# Mutating an antibody Fv against a Pseudomonas STAS domain protein

The target was a STAS domain-containing protein from Pseudomonas, and the sequence used may represent just one domain of it.

Target sequence: MSEIHSREEAGRFIAAVQGELNIYSAAQLKDELLAVLGGHQQLDIDLGGVEDFDSSGVQILLMLKREAQRQGRSLTFTQHAPSVREVLDLLNLVAELGDPLVIPLDAAGDRP

Starting Fv: VH: EVQLQQSGAELVRPGALVKLSCKASGFTFTNFNIHWVKQRPEQGLELIGWIDPENGETIYDPKFQDKASITADTSSNTAYLQLSSLTSEDTAVYYCARNNELMLHYWGQGTTLTVSS VL: DIKMTQSPSSMSASLGESVTITCKASRDIEKQLSWYQQKPWKSPKTLIYYVTIKIDGVPSRFSGSGSGQDYSLTISSLESDDTATYYCLQVKSELFTFGSGTKLELK

Computed backbone of the complex, before any changes:
């Protein structure tokens, strides 16, 4: 099950993804996240609640980054859950999709 | 913190004119449209219209075209709703709300207008 | 102009029950619909936008569904705090249109 919960802080709109961001939720979340991006000049997508993440999730994040650039909007991925970080590291995509994640503070992945 | 602070309650006579205000803070005023919404006692919510503060462009529901005039002052971050030729049908609470294209999420506290002979 | 037909206009239900409020648009609004809760003497509060996306802090018992012209808000496991009037709003057109409202009272 996948849900998005939204809030606004310091002028940035935050959409938090909870649950699956994978092949099973891809169509739903793509539709929802594109809508959220189109409504906000500055958007954070909080990935801290992502419990399951695969290559379909990666494609959604890449597509959102490209679309934000095309629209001239600010998009940041934040709070990368261990499931997300593991996949991005495996596919060598931390530079593209790991916005503040490039802070290698705690050896990543201790945690739940 | 995003806030919309509306002017105080008004008691006016029929035929008069009134100007209600909505002062914005905590966001860039020119980046969002400001909507005005009417709610008569025990009635639903009705859109009056909205303004784009960046360029002054307005859109009105046809029911309010000859009743309402919406303006904005970017130097004071304030939107205004002017209502003319007041009748008892104009007795209502009037809200301003900020639009982000997906929803009206931030609302003012409402201004009660009473039109009484 | 897009007309929103909301039903029912009022309902009474018991604590712990589930209720569903519906809104039908006069044409396809492409999921550009939000739900609001309003308590007496208060401004409306956003619950859900884009059919399913919740504002942070909205209880999990609130859920939205629908597409095209037909949309629903479901409130499961009703609590006394849910006594309010609920409105849908379409944001597809330049002139947003509210549903007529549903007054929910708990018995």
């Amino acid at each position: 099950m996948s849900e998005i919960h939204s809030r606004e802080e310091a002028g940035r709109f935050i959409a938090a993804v909870q649950g699956e961001l994978n092949i099973y939720s891809a169509a739903q979340l793509k539709d929802e996240l594109l809508a959220v991006l189109g409504g906000h000049q500055q958007l954070d997508i909080d990935l801290g609640g992502v419990e399951d993440f695969d290559s379909s999730g990666v494609q959604i994040l890449l597509m959102l980054k490209r679309e934000a650039q095309r629209q001239g909007r600010s998009l940041t991925f934040t709070q990368h859950a261990p499931s997300v970080r593991e996949v991005l590291d495996l596919l060598n995509l931390v530079a593209e999709l790991g916005d503040p994640l490039v802070i290698p503070l705690d050896a990543a992945g201790d945690r739940p | 913190e995003v806030q919309l602070q509306q002017s105080g309650a008004e008691l006016v006579r029929p035929g008069a004119l009134v100007k209600l205000s909505c002062k914005a803070s905590g966001f860039t005023f020119t980046n969002f449209n400001i909507h005005w919404v009417k709610q008569r006692p025990e009635q639903g919510l009705e859109l009056i219209g909205w303004i784009d503060p960046e360029n002054g462009e307005t859109i009105y529901d046809p029911k309010f075209q000859d009743k309402a005039s919406i303006t904005a002052d970017t130097s004071s971050n304030t939107a205004y709703l002017q209502l003319s030729s007041l009748t008892s049908e104009d007795t209502a609470v009037y809200y301003c709300a900020r639009n982000n294209e997906l929803m009206l999420h931030y609302w003012g506290q409402g201004t009660t207008l009473t039109v009484s002979s | 102009d897009i007309k929103m037909t909301q039903s029912p206009s009022s309902m009474s239900a018991s604590l712990g029950e589930s209720v569903t409020i519906t809104c039908k648009a006069s044409r396809d609004i492409e999921k550009q619909l939000s739900w609001y809760q309003q308590k007496p003497w208060k401004s409306p509060k956003t619950l859900i936008y884009y059919v399913t996306i919740k504002i942070d802090g909205v209880p999990s018992r609130f859920s939205g569904s629908g597409s095209g012209q037909d949309y629903s808000l479901t409130i499961s496991s009703l609590e006394s705090d849910d006594t309010a009037t609920y409105y849908c709003l379409q944001v597809k057109s330049e002139l947003f249109t509210f549903g007529s409202g549903t007054k929910l009272e708990l018995k």

The site on the target combined strand residues (E3 to E8, and F13), helical residues (D31, E32, A35, V36, G38 and G39) and the loop residue H40. Antibody residues are marked VH or VL, and numbering runs sequentially along each chain.

All structures and outcomes were computational predictions, with nothing measured experimentally. Each mutant was built from and compared with the best design so far, called the reference.

## 1. VH N33->K and VH E101->S

This mutant came out ahead of the starting Fv in the prediction and became the reference. VH position 33, in CDR-H1, had no stable target contact with either side chain, and VH position 101, in CDR-H3, only grazed target G38 and G39 before and after. The contacts did not explain the gain, although both mutations made the Fv more positive, which may have suited this acidic site.

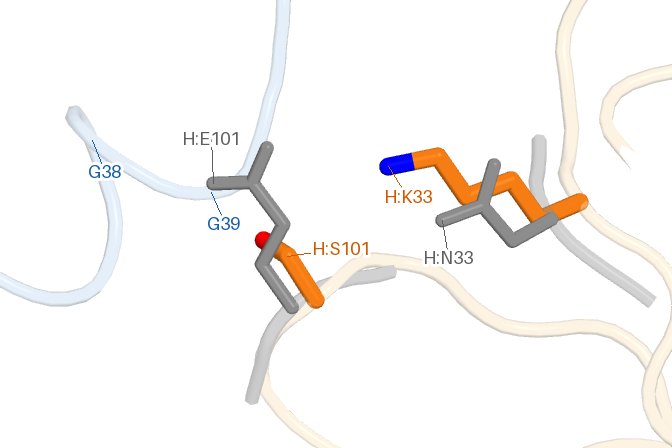
VH E101->S and VH N33->K with target G38 and G39, showing old side chains in gray, new ones in orange and target residues in blue. Only one of the repeated predictions is pictured each time, with dashes for its possible hydrogen bonds; the description keeps to bonds found in a majority of the models.

## 2. VH Y106->F and VL K54->N

The prediction put this pair far behind the reference. In CDR-L2, VL K54 had formed a salt bridge with target E3, lain against H5 and made backbone hydrogen bonds with I4 and S6. Asparagine kept only the bond to S6. VH F106 packed against target E8, which the tyrosine had merely brushed, but the pose shifted and VL Y49 lost contact with target V36. Losing the lysine's interactions was a plausible cause, though neither mutation was tried alone.

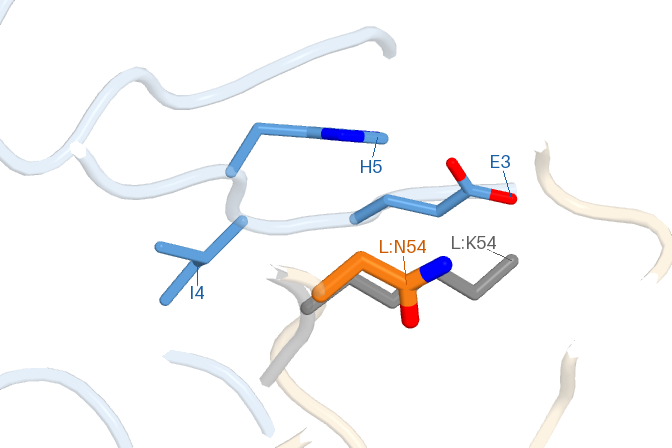
VL K54->N with target E3, I4 and H5.

## 3. VH L102->F and VL K54->H

These mutations came out far behind in the prediction. VH L102, in CDR-H3, had rested on target A35 and G39, and the mutant could not be placed reliably enough to read new contacts. Phenylalanine may have been too bulky against the helix, while histidine, shorter than lysine and mostly neutral, would be a poor partner for target E3.

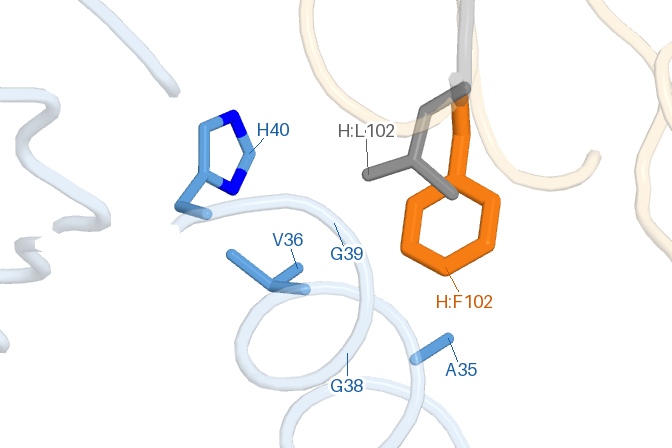
VH L102->F laid onto the reference pose, with target A35, V36, G38, G39 and H40.

## 4. VH L102->E and VL I55->P

In the prediction, this mutant fell far behind. VH E102 only skimmed target A35, giving up the leucine's packing. VL I55 had lightly touched target H5 and S6, and proline retained only the touch on S6. Elsewhere, VH N100 lost its hydrogen bond to target H40, and both VH M103 and VL Y49 came away from target F13. A carboxylate probably suited the nonpolar helix patch poorly, and proline may have strained the CDR-L2 backbone.

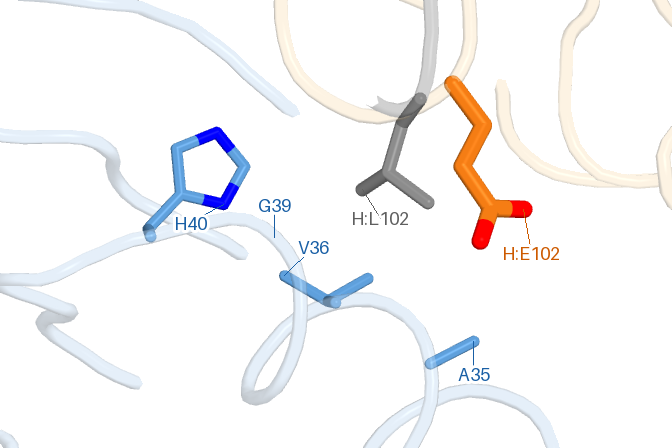
VH L102->E with target A35, V36, G39 and H40.

## 5. VL T52->E and VL K54->H

The two CDR-L2 mutations left the design far behind in the prediction, without a dependable pose. VL T52 had hydrogen-bonded to target E32, so glutamate would have set one acid beside another. Histidine at VL position 54 probably also gave up the salt bridge to target E3.

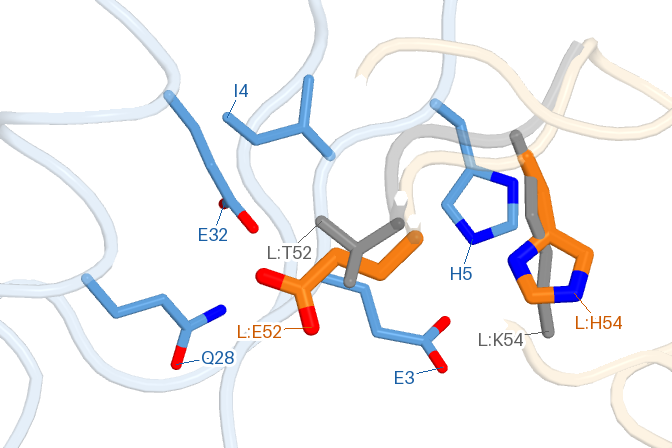
VL K54->H and VL T52->E laid onto the reference pose, with target E3, I4, H5, Q28 and E32.

## 6. VH N100->Y and VH L102->I

This CDR-H3 mutant came out far behind in the prediction. VH N100 had hydrogen-bonded to target H40. Tyrosine instead bonded to the backbone of target R7 and E8 and packed against both, as well as F13. Meanwhile, VH I102 held no lasting contact, VH M103 lost target F13, and VL Y49 lost target F13 and V36. The new ring may have displaced its neighbours, a reminder that one residue can gain contacts while the interface as a whole suffers.

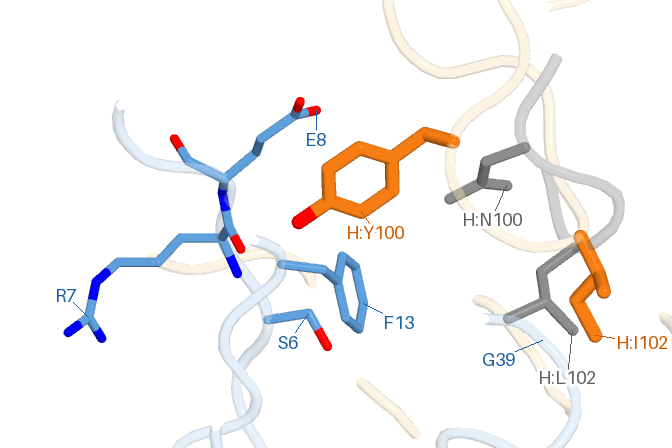
VH N100->Y and VH L102->I with target S6, R7, E8, F13 and G39, the reference laid onto the mutant's pose.

## 7. VL K31->D and VL T52->L

The prediction placed this combination far behind and gave it no trustworthy pose. In the reference, VL K31 in CDR-L1 formed a salt bridge with target D31, an attraction that aspartate would turn into repulsion. Leucine at VL position 52 also lacked the hydroxyl that threonine could offer target E32. Either change may have unsettled the Fv at the acidic part of the helix.

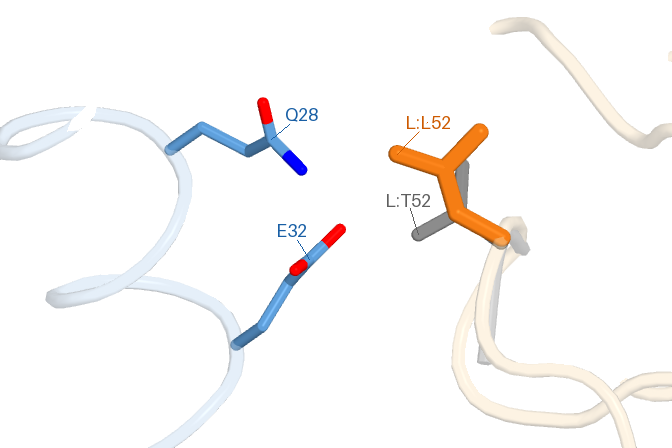
VL T52->L laid onto the reference pose, with target Q28 and E32.

## 8. VH R98->V and VH S101->R

Together these mutations finished far behind in the prediction, and the mutant's placement was uncertain. Valine could not reproduce the salt bridge from VH R98 to target E8, and arginine may have crowded target G38 and G39, which VH S101 had just reached. Net charge was unchanged, suggesting that the location of a positive charge mattered.

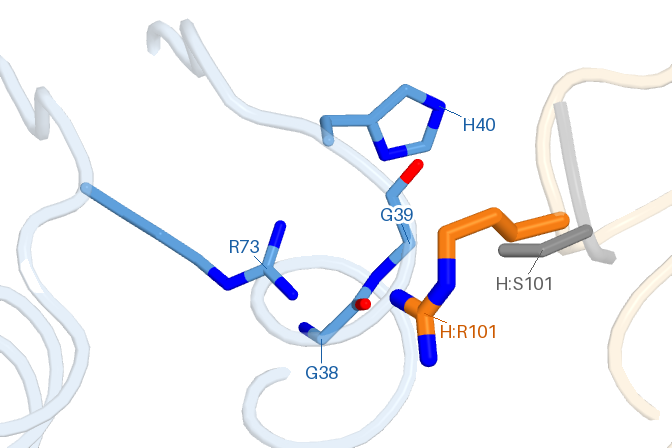
VH S101->R laid onto the reference pose, with target G38, G39, H40 and R73.

## 9. VH N31->S and VL K92->Y

The prediction put this pair ahead, and both mutations were carried into the new reference. Neither VH position 31 in CDR-H1 nor VL position 92 in CDR-L3 touched the target consistently, before or after, so the contacts left the gain unexplained. Because a lysine was removed, the result also argued against a simple rule that more positive charge was always favored.

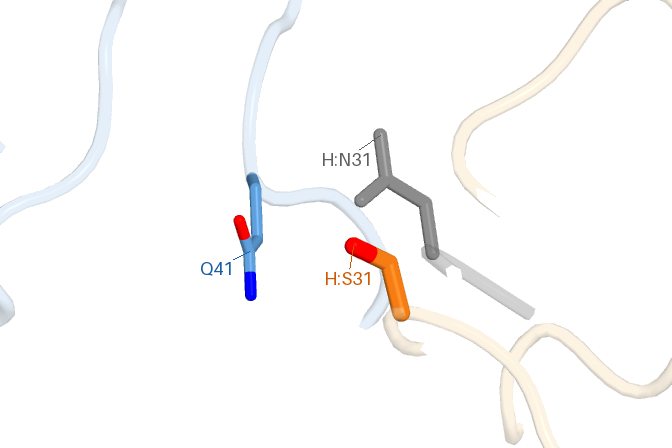
VH N31->S with target Q41.

## 10. VL Y50->F and VL D56->V

Against the new reference, this mutant came out far behind in the prediction. VL F50 kept the tyrosine's packing on target D31, E32 and A35 but lost its hydrogen bond to D31. VL V56 preserved the backbone bond to target S6 and the contact with R7, and added packing on H5. The missing hydroxyl was the most visible explanation, though removing an acid beside target R7 may also have contributed.

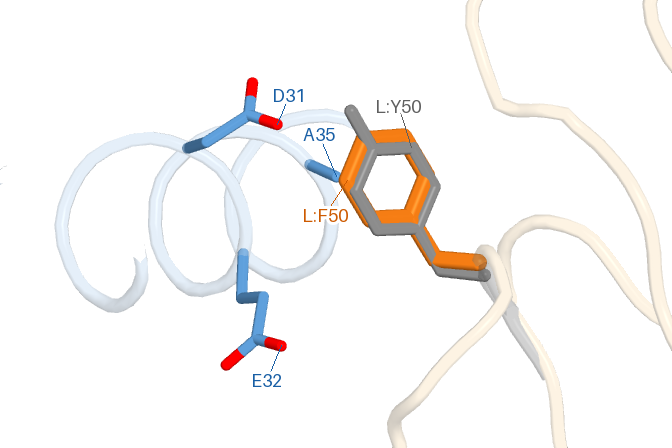
VL Y50->F with target D31, E32 and A35.

## 11. VL K31->N and VL K54->E

Replacing these lysines sent the design far behind in the prediction. They had formed salt bridges with target D31 and E3, respectively. No reliable pose emerged, but asparagine offered no charge to the first acid, and glutamate would be expected to repel the second.

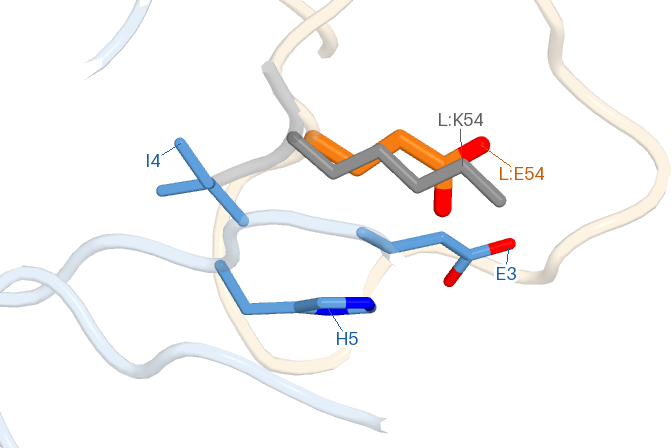
VL K54->E with target E3, I4 and H5.

## 12. VH L102->K and VL I55->M

This mutant trailed far behind in the prediction, and its contacts could not be assigned. In the reference, VH L102 lay against target G39, while VL I55 made only glancing contact with target H5 and S6. Lysine, like glutamate earlier, may have been too polar for this patch. Since the phenylalanine and isoleucine mutants also fell behind, leucine's shape may have mattered too, although each carried a second mutation.

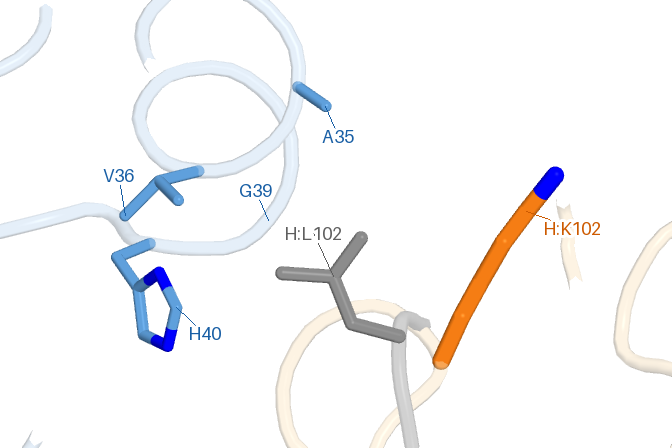
VH L102->K laid onto the reference pose, with target A35, V36, G39 and H40.

## 13. VL Y49->K and VL D56->E

The prediction left this pair far behind, with no well-defined pose. The framework residue VL Y49 had hydrogen-bonded to target S6 and packed against S6 and F13, a role that a flexible, charged lysine seemed unlikely to fill. Glutamate at VL position 56 was the milder change, keeping the charge beside target R7 while lengthening the side chain.

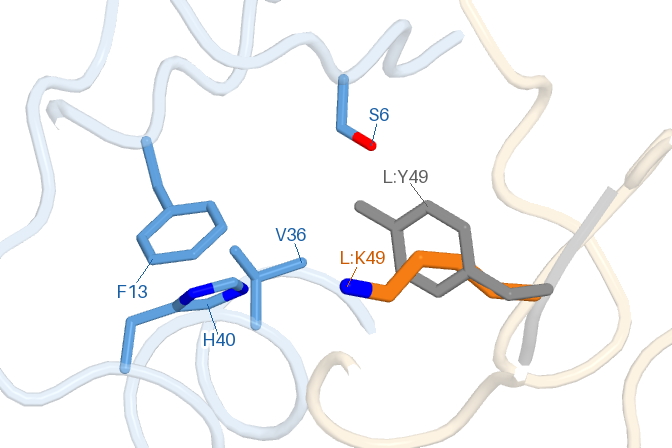
VL Y49->K with target S6, F13, V36 and H40.

## 14. VH N100->K and VL Y49->M

With these mutations, the design came out far behind in the prediction. VH K100 traded the hydrogen bond to target H40 for a salt bridge with E8 and packing on F13. VL M49 still reached target F13 but no longer engaged S6, and VH Y106 lost its packing against target E8. As with tyrosine at VH position 100, the new contacts apparently did not make up for those surrendered.

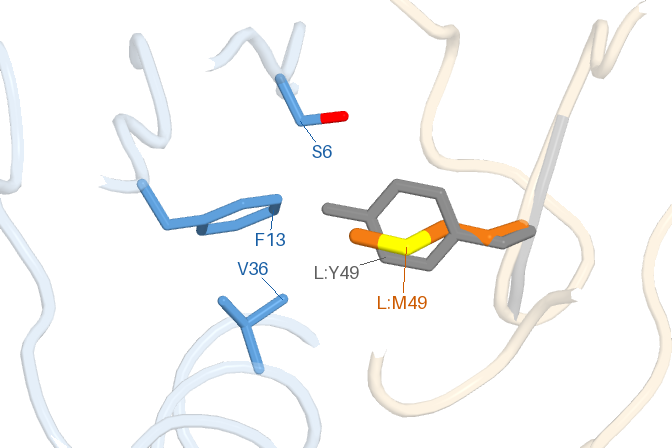
VL Y49->M with target S6, F13 and V36.

## 15. VL Y50->D and VL I55->D

The double aspartate mutant landed far behind in the prediction and could not be positioned with confidence. VL D50 lacked the ring that had covered target D31, E32 and A35, and would have brought negative charge to an acidic patch. VL I55 had hardly touched the target, so any cost there may have come from added charge or altered loop shape.

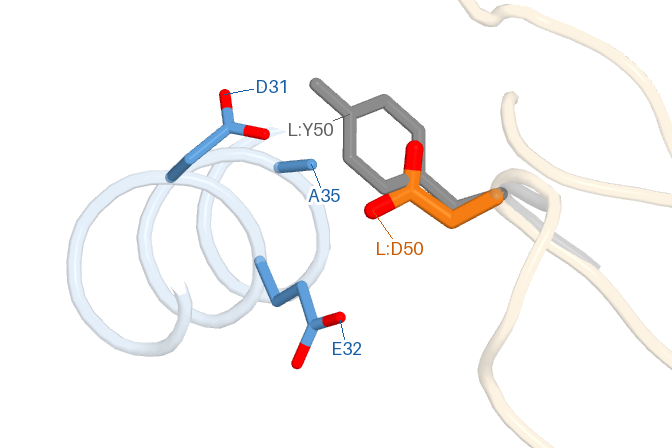
VL Y50->D laid onto the reference pose, with target D31, E32 and A35.

## The resulting design

Mutant 9 was the best design overall and came out ahead of the starting Fv in the prediction. It carried VH N31->S, VH N33->K, VH E101->S and VL K92->Y. Its confidently modelled interface kept all the starting contacts, and VH Y106 additionally packed against and hydrogen-bonded to target E8.

Final Fv: VH: EVQLQQSGAELVRPGALVKLSCKASGFTFTSFKIHWVKQRPEQGLELIGWIDPENGETIYDPKFQDKASITADTSSNTAYLQLSSLTSEDTAVYYCARNNSLMLHYWGQGTTLTVSS VL: DIKMTQSPSSMSASLGESVTITCKASRDIEKQLSWYQQKPWKSPKTLIYYVTIKIDGVPSRFSGSGSGQDYSLTISSLESDDTATYYCLQVYSELFTFGSGTKLELK

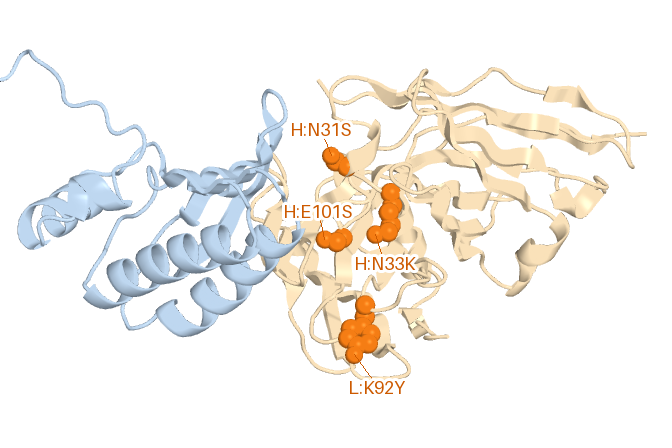
The whole final complex, with the target in pale blue, the Fv in pale orange and side chains that differ from the start as orange spheres.

## What this target wanted from a binder

The predictions favored a partner for each acid in the site: positive side chains at VL K54, VL K31 and VH R98 for target E3, D31 and E8, respectively, and hydroxyls at VL Y50 and VL T52 for target D31 and E32.

CDR-L2 carried much of the modelled interface, with VL K54 and VL D56 pairing backbone to backbone with the target strand and VL I53 lying against target I4 and E32. Around it, the favored designs kept tyrosine at VL position 49 for target S6 and F13, nonpolar VH M103 on target F13, leucine at VH position 102 against target G39, and small, polar VH N100 for target H40.

The predictions disfavored mutants that broke salt bridges, placed acids near target acids, removed bonding hydroxyls, enlarged VH N100 or replaced VH L102. Because mutations always came in pairs, these single-position preferences remained inferences. The predicted gains came from leaving the central contacts intact and changing positions with little or no direct contact, though not every mutant with such a change came out ahead.